# Nanobody variants against a YdhG-like protein

The target is a YdhG-like domain-containing protein from an unclassified Sphingopyxis.

Target sequence: MSGQNEVDRFFETLSHPLKAEMEKTREIIMAASPQLTETVKWGGPSFEYRETLATFSPRVKDCVALVFHDGEPFMERFPFLEAGPKGKAYAKFRSMEDVERHRSDLGALVTAFVLNMESV

Starting nanobody, numbered sequentially along the chain: EVQLVESGGGVVQPGRSLRLSCAASGFTLSSDSMHWVRQAPGKGLEWIGNIDSGGYLRYNPSLKSLVTISRDDSTNTLYLQMNSLRAEDTAIYYCARVYRSPYGSFEVYWGKGTLVTVSS

In silico complex, binder last:
């Protein structure tokens, strides 16, 4: 069991063309709510409130790929999300400009997820 | 049109209590999950608690001993009672409505917020 932040350790060893963009995306997500937690699952940083909101997919090398495990209910309100199989949705960012352009929407999505987890 | 208007904020001394109100119009408050959320200066949004359509209350565990949520269906008004206020409770307090469509999507409606400043 690690006494340090697992996600910090993940990034220390990460080799990814868009590492800086991935770290910025992590920063935006975690800043959106003090109640959010982070861990490493399935080989990537995962963000949680009661349930897992999203997990990075670092195997995808041409973008920052973030999988929203039950993302379908959010797609109407958050059109930057792309449909995936079995109720999943994806966010894909291809540059730092792309990450910053979606800062507000990503923060709003985190907040909506927290409220959703506390609504039946 | 859905509107949520918070009131009851102001400057209050540490250790005192304060009751916030959220007047709802354009929908029946008891039909949806209603939430209190706060944002301290420079911080992300912190969920305080909610009352769902069945009247069941849930609270942020770190705030549970300090807050009580109630609703008055006859006046369509949501309340937040806060006790033993501390400087760290200084924040803009928002009420929020979570509406779920029959198709599985949802929307969050926000009030304007009311500022609470806890200062000696």
């Amino acid at each position: 069991m690690s006494g340090q932040n697992e996600v910090d350790r993940f990034f220390e060893t990460l080799s990814h063309p868009l590492k800086a963009e991935m770290e910025k995306t992590r920063e935006i997500i975690m800043a959106a709510s003090p109640q959010l937690t982070e861990t490493v699952k399935w080989g990537g940083p995962s963000f949680e409130y009661r349930e897992t909101l999203a997990t990075f997919s670092p195997r995808v090398k041409d973008c920052v790929a973030l999988v929203f495990h039950d993302g379908e209910p959010f797609m109407e309100r958050f059109p930057f999300l792309e449909a995936g199989p079995k109720g999943k949705a994806y966010a894909k960012f291809r540059s730092m400009e792309d990450v910053e352009r979606h800062r507000s929407d990503l923060g709003a999505l985190v907040t909506a997820f927290v409220l959703n987890m506390e609504s039946v | 049109e859905v509107q949520l208007v918070e009131s009851g904020g102001g400057v209050v001394q540490p250790g005192r209590s304060l009751r916030l109100s959220c007047a709802a119009s354009g929908f029946t408050l008891s039909s949806d999950s209603m939430h209190w959320v706060r944002q301290a200066p420079g911080k992300g949004l912190e969920w305080i608690g909610n009352i769902d359509s069945g009247g069941y209350l849930r609270y942020n565990p770190s705030l549970k001993s300090l807050v009580t949520i109630s609703r008055d269906d006859s006046t369509n008004t949501l309340y937040l009672q806060m006790n033993s206020l501390r400087a760290e409770d200084t924040a803009i307090y928002y009420c929020a409505r979570v509406y779920r469509s029959p198709y599985g999507s949802f929307e969050v409606y926000w009030g304007k917020g009311t500022l609470v400043t806890v200062s000696s």

All structures and binding outcomes here are computed predictions, and none comes from an assay.

## CDR1 and the target's C-terminal helix

The first step, p.His35Arg in CDR1, is predicted to diminish binding. His35 rests against target Leu115 and Glu118 and hydrogen-bonds to Ser119, whereas the arginine variant cannot be placed reliably on the target. The longer, charged side chain probably does not fit where the compact ring sits. The starting design remains the running best.

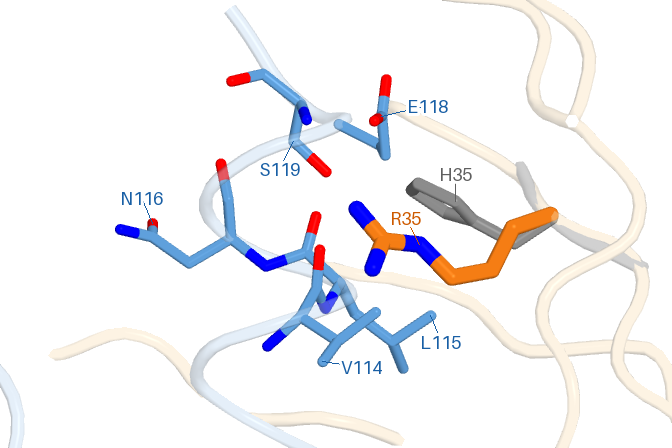
The p.His35Arg variant overlaid on the earlier pose near target Leu115, Glu118 and Ser119, with the old side chain gray, the new one orange and target residues blue. These views use one predicted model apiece and draw its polar contacts as dashes; the discussion ignores those that don't recur across predictions.

Nearby, p.Ser33Val is predicted to boost binding greatly. Both side chains lie against target Ser119, and binder Arg58 now also presses against target Glu118. Valine's branched, nonpolar side chain may fill the space beside the helix better than a small hydroxyl-bearing one. Val33 is carried forward.

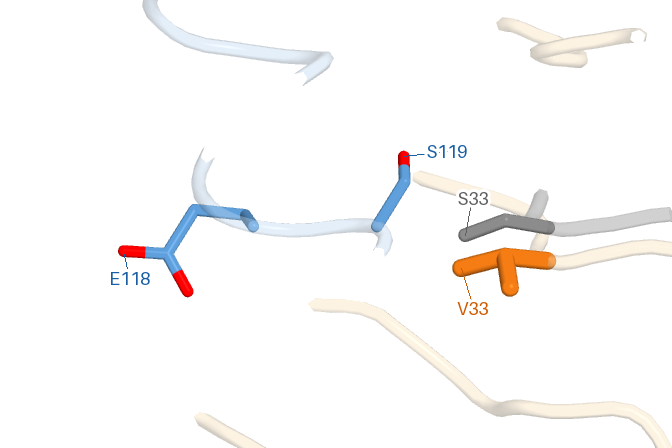
The p.Ser33Val change beside target Glu118 and Ser119.

## The base of CDR3 and the CDR2 edge

At the base of CDR3, p.Val98Arg is inferior by the score. Val98 contacts target Leu115 and Ser119. With arginine, the nanobody adopts another pose, in which Arg98 hydrogen-bonds to the backbone of target Met30, Ser33 and Leu36 and meets Pro34. A long, charged residue likely suits the original Leu115 patch poorly, so valine stays.

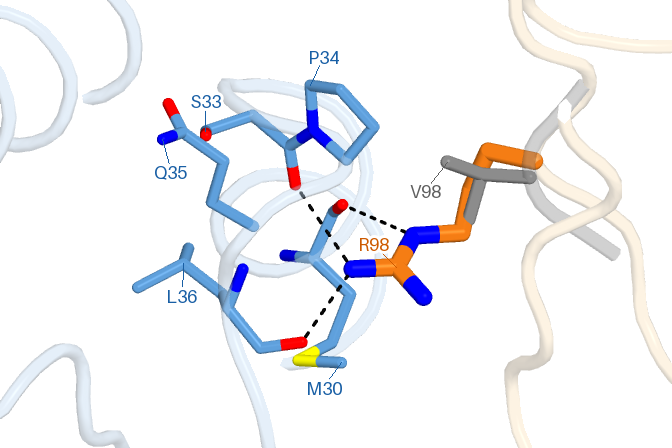
The p.Val98Arg change near target Met30, Ser33, Pro34 and Leu36, with the old binder overlaid on the new pose.

In CDR2, p.Arg58Tyr is predicted to be harmful. Although close to the like-charged target Arg50, Arg58 engages target Glu118 through a salt bridge, packing and a hydrogen bond to its backbone. Tyr58 instead touches and hydrogen-bonds to target Ser104 in a different pose. Losing the charge pair may unsettle the original arrangement, and the change is dropped.

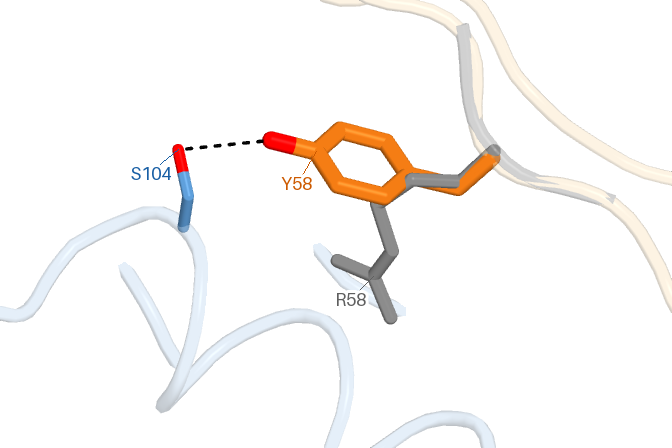
The p.Arg58Tyr change near target Ser104, with the old binder overlaid on the new pose.

Also in CDR2, p.Asp52Arg is predicted to be helpful. Asp52 has no consistent partner, but Arg52 hydrogen-bonds to the backbone of target Glu118, Ser119 and Val120. Arginine offers reach and hydrogen-bond donors that aspartate lacks, which plausibly suits the carbonyls at a helix's end. Although binder Arg58 gives up its packing and backbone bond with Glu118, this variant becomes the running best.

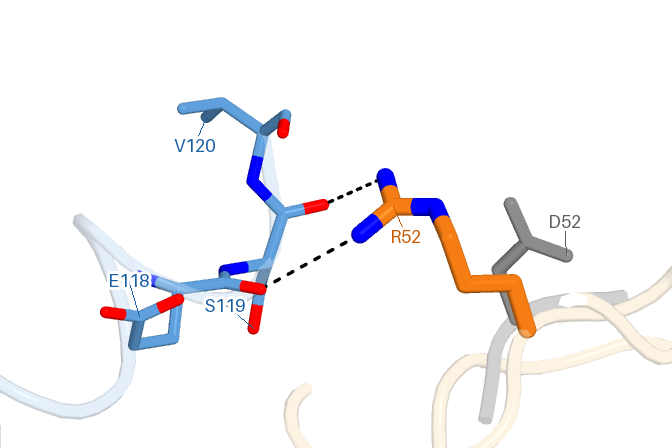
The p.Asp52Arg change beside target Glu118, Ser119 and Val120.

## Around target Arg77 and Glu118

The CDR3 change p.Glu107His is predicted to be tolerated, leaving binding about level. Glu107 forms a salt bridge with target Arg77, while histidine only grazes Glu76. Binder Phe106 gains a backbone-to-backbone hydrogen bond with target Pro73, which may offset the loss. The running best keeps Glu107.

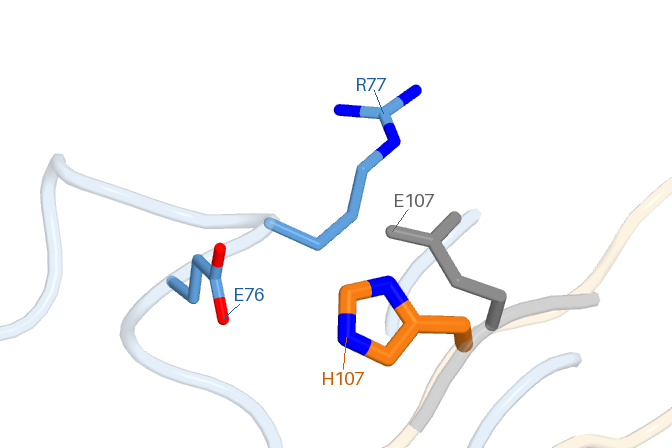
The p.Glu107His change near target Glu76 and Arg77.

Back in CDR2, p.Asn50Tyr is predicted to be severely damaging. Asn50 hydrogen-bonds to the backbone of target Glu118, and with tyrosine no dependable arrangement of the complex emerges. The ring is probably too bulky for a site that accommodates a small amide. Asn50 stays.

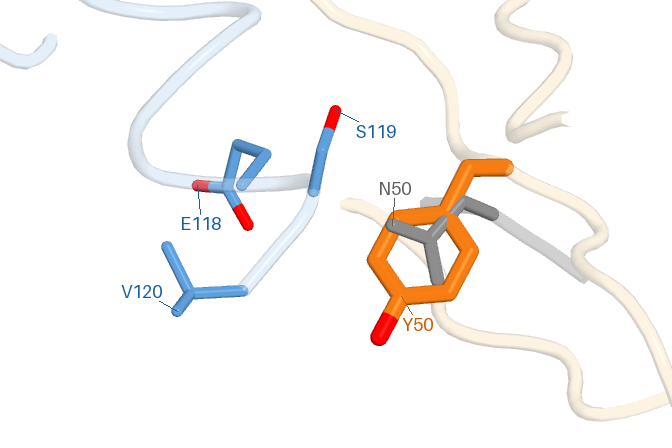
The p.Asn50Tyr change with target Glu118, Ser119 and Val120.

The next step, p.Arg58Leu, is far inferior by the score. In this comparison Arg58 shows only its proximity to target Arg50, and leucine just brushes Glu118. These contacts do not explain so large a drop, though leucine cannot form the Glu118 salt bridge seen in other models. The change is discarded.

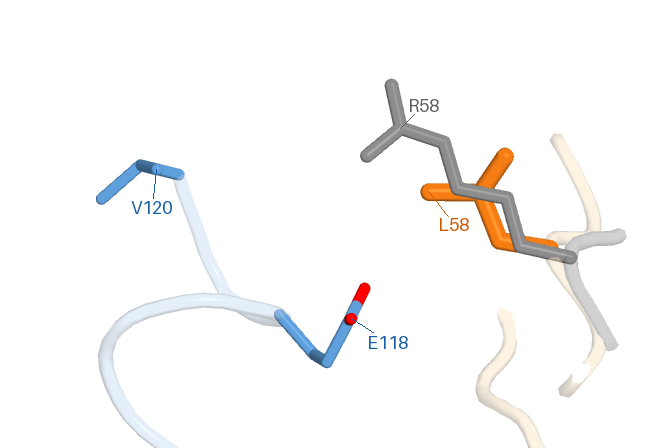
The p.Arg58Leu change near target Glu118 and Val120.

In the same loop, p.Arg52Trp is predicted to diminish binding. Tryptophan lies against target Ser119 and Val120 but loses arginine's hydrogen bonds to the target backbone. The salt bridge from binder Glu107 to target Arg77 also disappears. This helix end seems to favor hydrogen bonding over aromatic bulk, and Arg52 is retained.

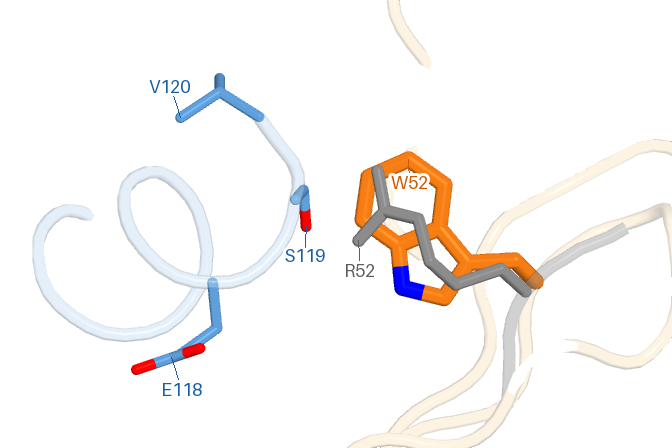
The p.Arg52Trp change beside target Glu118, Ser119 and Val120.

With p.Arg58Phe, the design is inferior by the score. Phenylalanine removes the positive charge near target Arg50 but finds no lasting partner, and binder Arg52 loses its bond to the target Ser119 backbone. Tyrosine, leucine and phenylalanine all trail arginine, suggesting that attraction to Glu118 outweighs any repulsion. Arg58 stays.

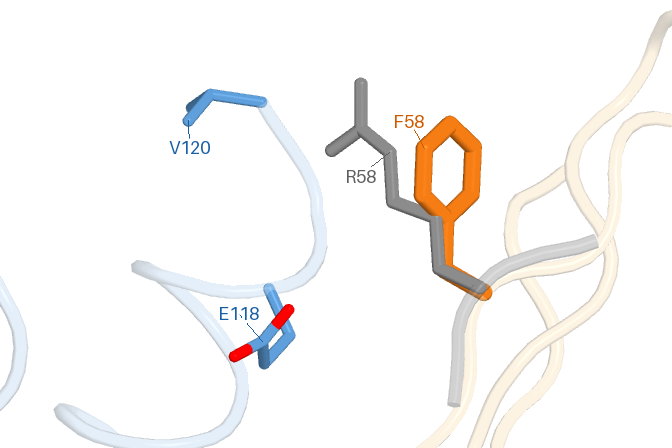
The p.Arg58Phe change with target Glu118 and Val120.

## Target Asn116 and the outer side of CDR2

In CDR3, p.Arg100Ser is predicted to be harmful. Arg100 hydrogen-bonds to target Asn116 on the C-terminal helix, which serine hardly reaches. Serine can form hydrogen bonds too, so length is probably what it lacks here. The running best is unchanged.

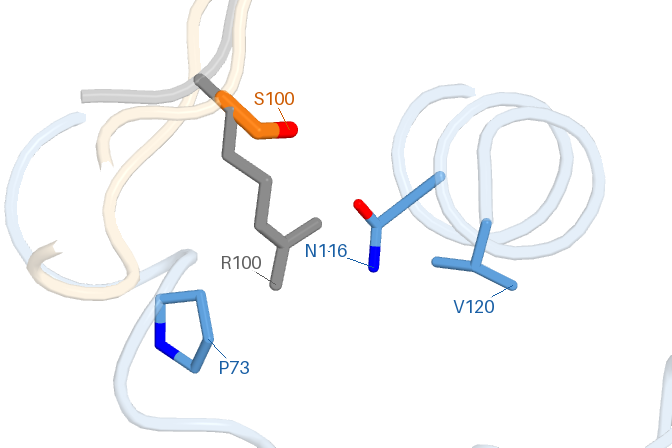
The p.Arg100Ser change among target Pro73, Asn116 and Val120.

The CDR2 change p.Tyr56Ser is predicted to be harmless but brings no gain. Neither residue makes consistent contact with the target, which likely explains why removing a whole ring matters so little. Tyr56 is kept.

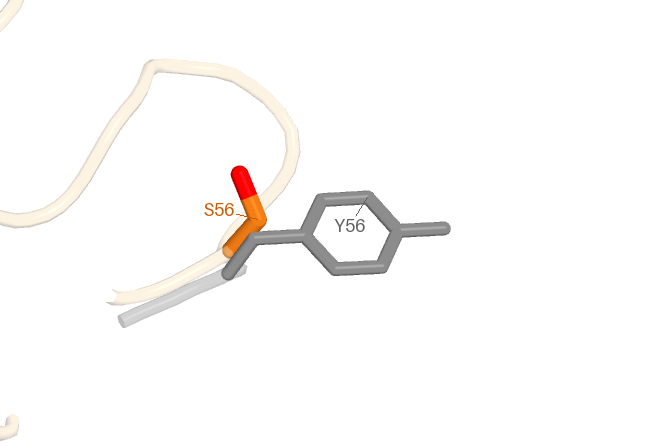
The p.Tyr56Ser change, with no target residue near enough to be drawn.

## CDR3 beside target Pro73 and Glu76

Within CDR3, p.Ser105Gly is predicted to diminish binding. Ser105 lightly touches target Pro73 and Glu76. Glycine keeps only the faint Pro73 contact, although binder Val108 gains contact with target Ala112. These small shifts explain little, and the cost may lie in a more flexible loop. Serine stays.

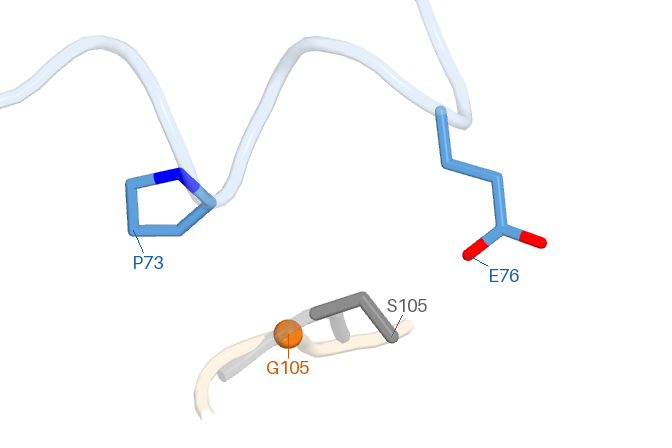
The p.Ser105Gly change near target Pro73 and Glu76.

At the same position, p.Ser105Leu is predicted to be tolerated, with about the same outcome as serine. Leucine replaces the glancing contacts with firmer packing against target Glu76. Set beside glycine, this suggests that having a side chain matters more here than its size or polarity. The change is not adopted.

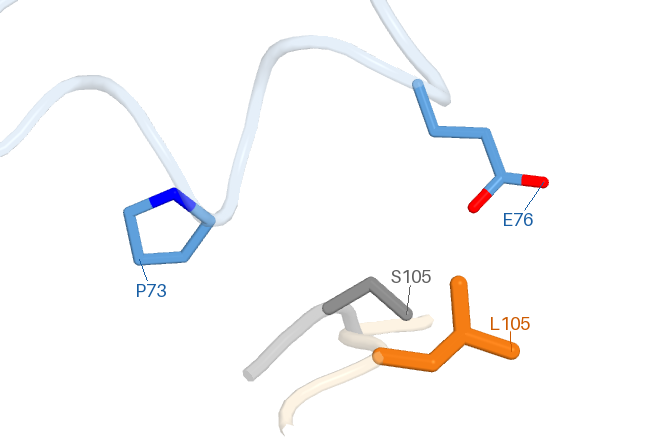
The p.Ser105Leu change near target Pro73 and Glu76.

A little earlier in the loop, p.Tyr103Ser is superior by the score. Tyr103 has no regular target partner, and serine only skims Glu76. However, binder Phe106 gains a backbone-to-backbone hydrogen bond with target Pro73 and contact with Leu115. The benefit may be indirect, with the smaller residue letting the loop settle. Ser103 joins the running best.

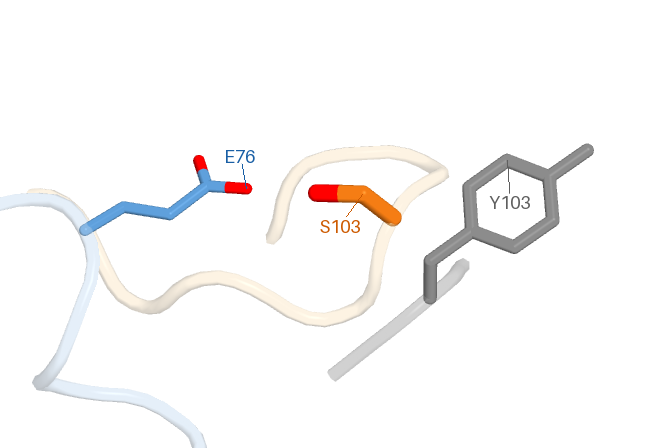
The p.Tyr103Ser change beside target Glu76.

Repeated with Ser103 in place, p.Ser105Gly is predicted to be damaging. The light touch on target Glu76 is again lost while that on Pro73 persists, and binder Phe106 now loses contact with target Leu115. A penalty in both backgrounds supports the idea that glycine loosens this loop. Ser105 remains.

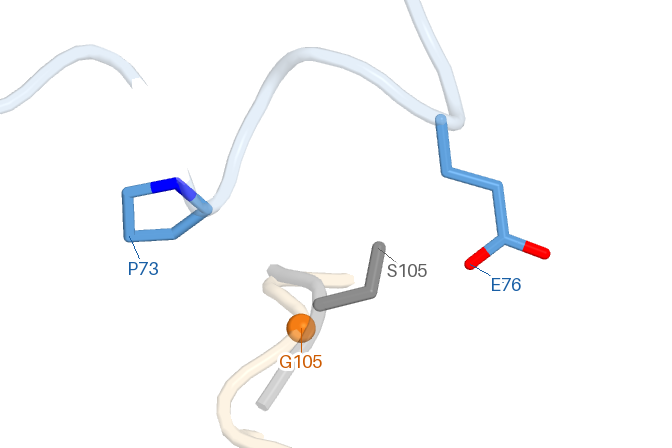
The p.Ser105Gly change with target Pro73 and Glu76.

The neighboring change p.Gly104Val is inferior by the score. Valine turns glycine's slight contact with target Pro73 into close packing, and binder Val98 gains contact with target Ser119, but Phe106 again loses target Leu115. Glycine may permit a turn that the branched valine resists, so Gly104 stays.

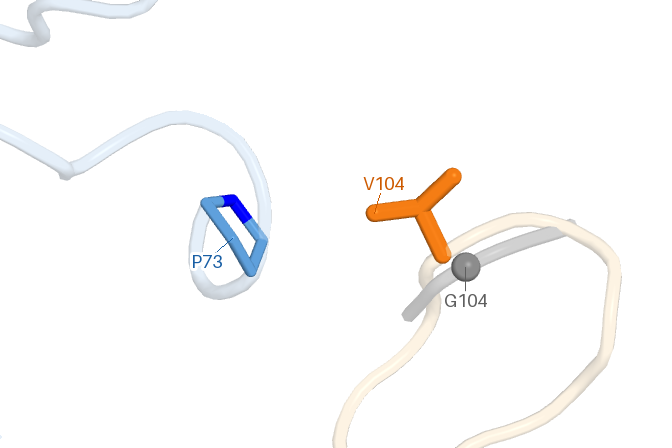
The p.Gly104Val change beside target Pro73.

## The whole interface

The best design overall carries p.Ser33Val, p.Asp52Arg and p.Tyr103Ser. It is far superior to the start by the score, and its interface is predicted with moderate confidence.

Final nanobody: EVQLVESGGGVVQPGRSLRLSCAASGFTLSSDVMHWVRQAPGKGLEWIGNIRSGGYLRYNPSLKSLVTISRDDSTNTLYLQMNSLRAEDTAIYYCARVYRSPSGSFEVYWGKGTLVTVSS

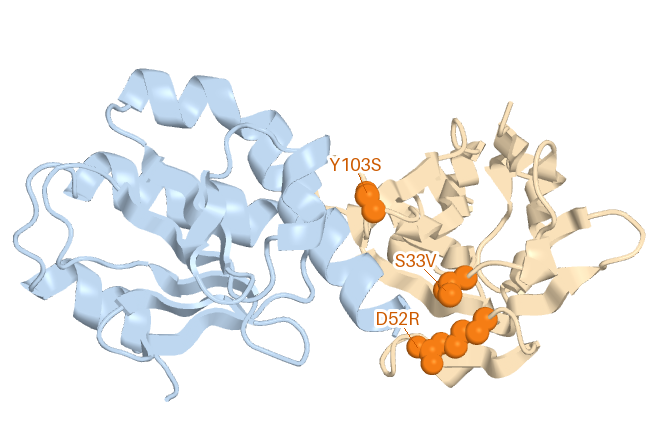
The final complex, with the target pale blue, the binder pale orange and side chains that differ from the start as orange spheres.

The predictions favor a binder that surrounds the end of the target's C-terminal helix. On the binder, that means a compact nonpolar Val33, the modestly sized polar His35 and Asn50, Arg52 to reach the target backbone, Arg58 to pair with target Glu118, and a long donor, Arg100, for target Asn116.

The nonpolar binder residues Phe106, Val108 and Trp110 cover target Leu115, while framework Leu45, Glu46 and Trp47 meet the target stretch from Ala32 to Gln35. No step varies these positions, so their roles rest on modelled contacts alone. In CDR3, the predictions favor a small residue at 103, glycine at 104 and a side chain at 105, whereas binder positions 56 and 107 tolerate the changes tried.

The predictions argue against arginine at binder position 35 or 98, aromatic bulk at 50 or 52, hydrophobic or aromatic replacements at 58, and a short side chain at 100. New contacts deserve caution when they come with a different pose or cost Phe106 its contact with target Leu115.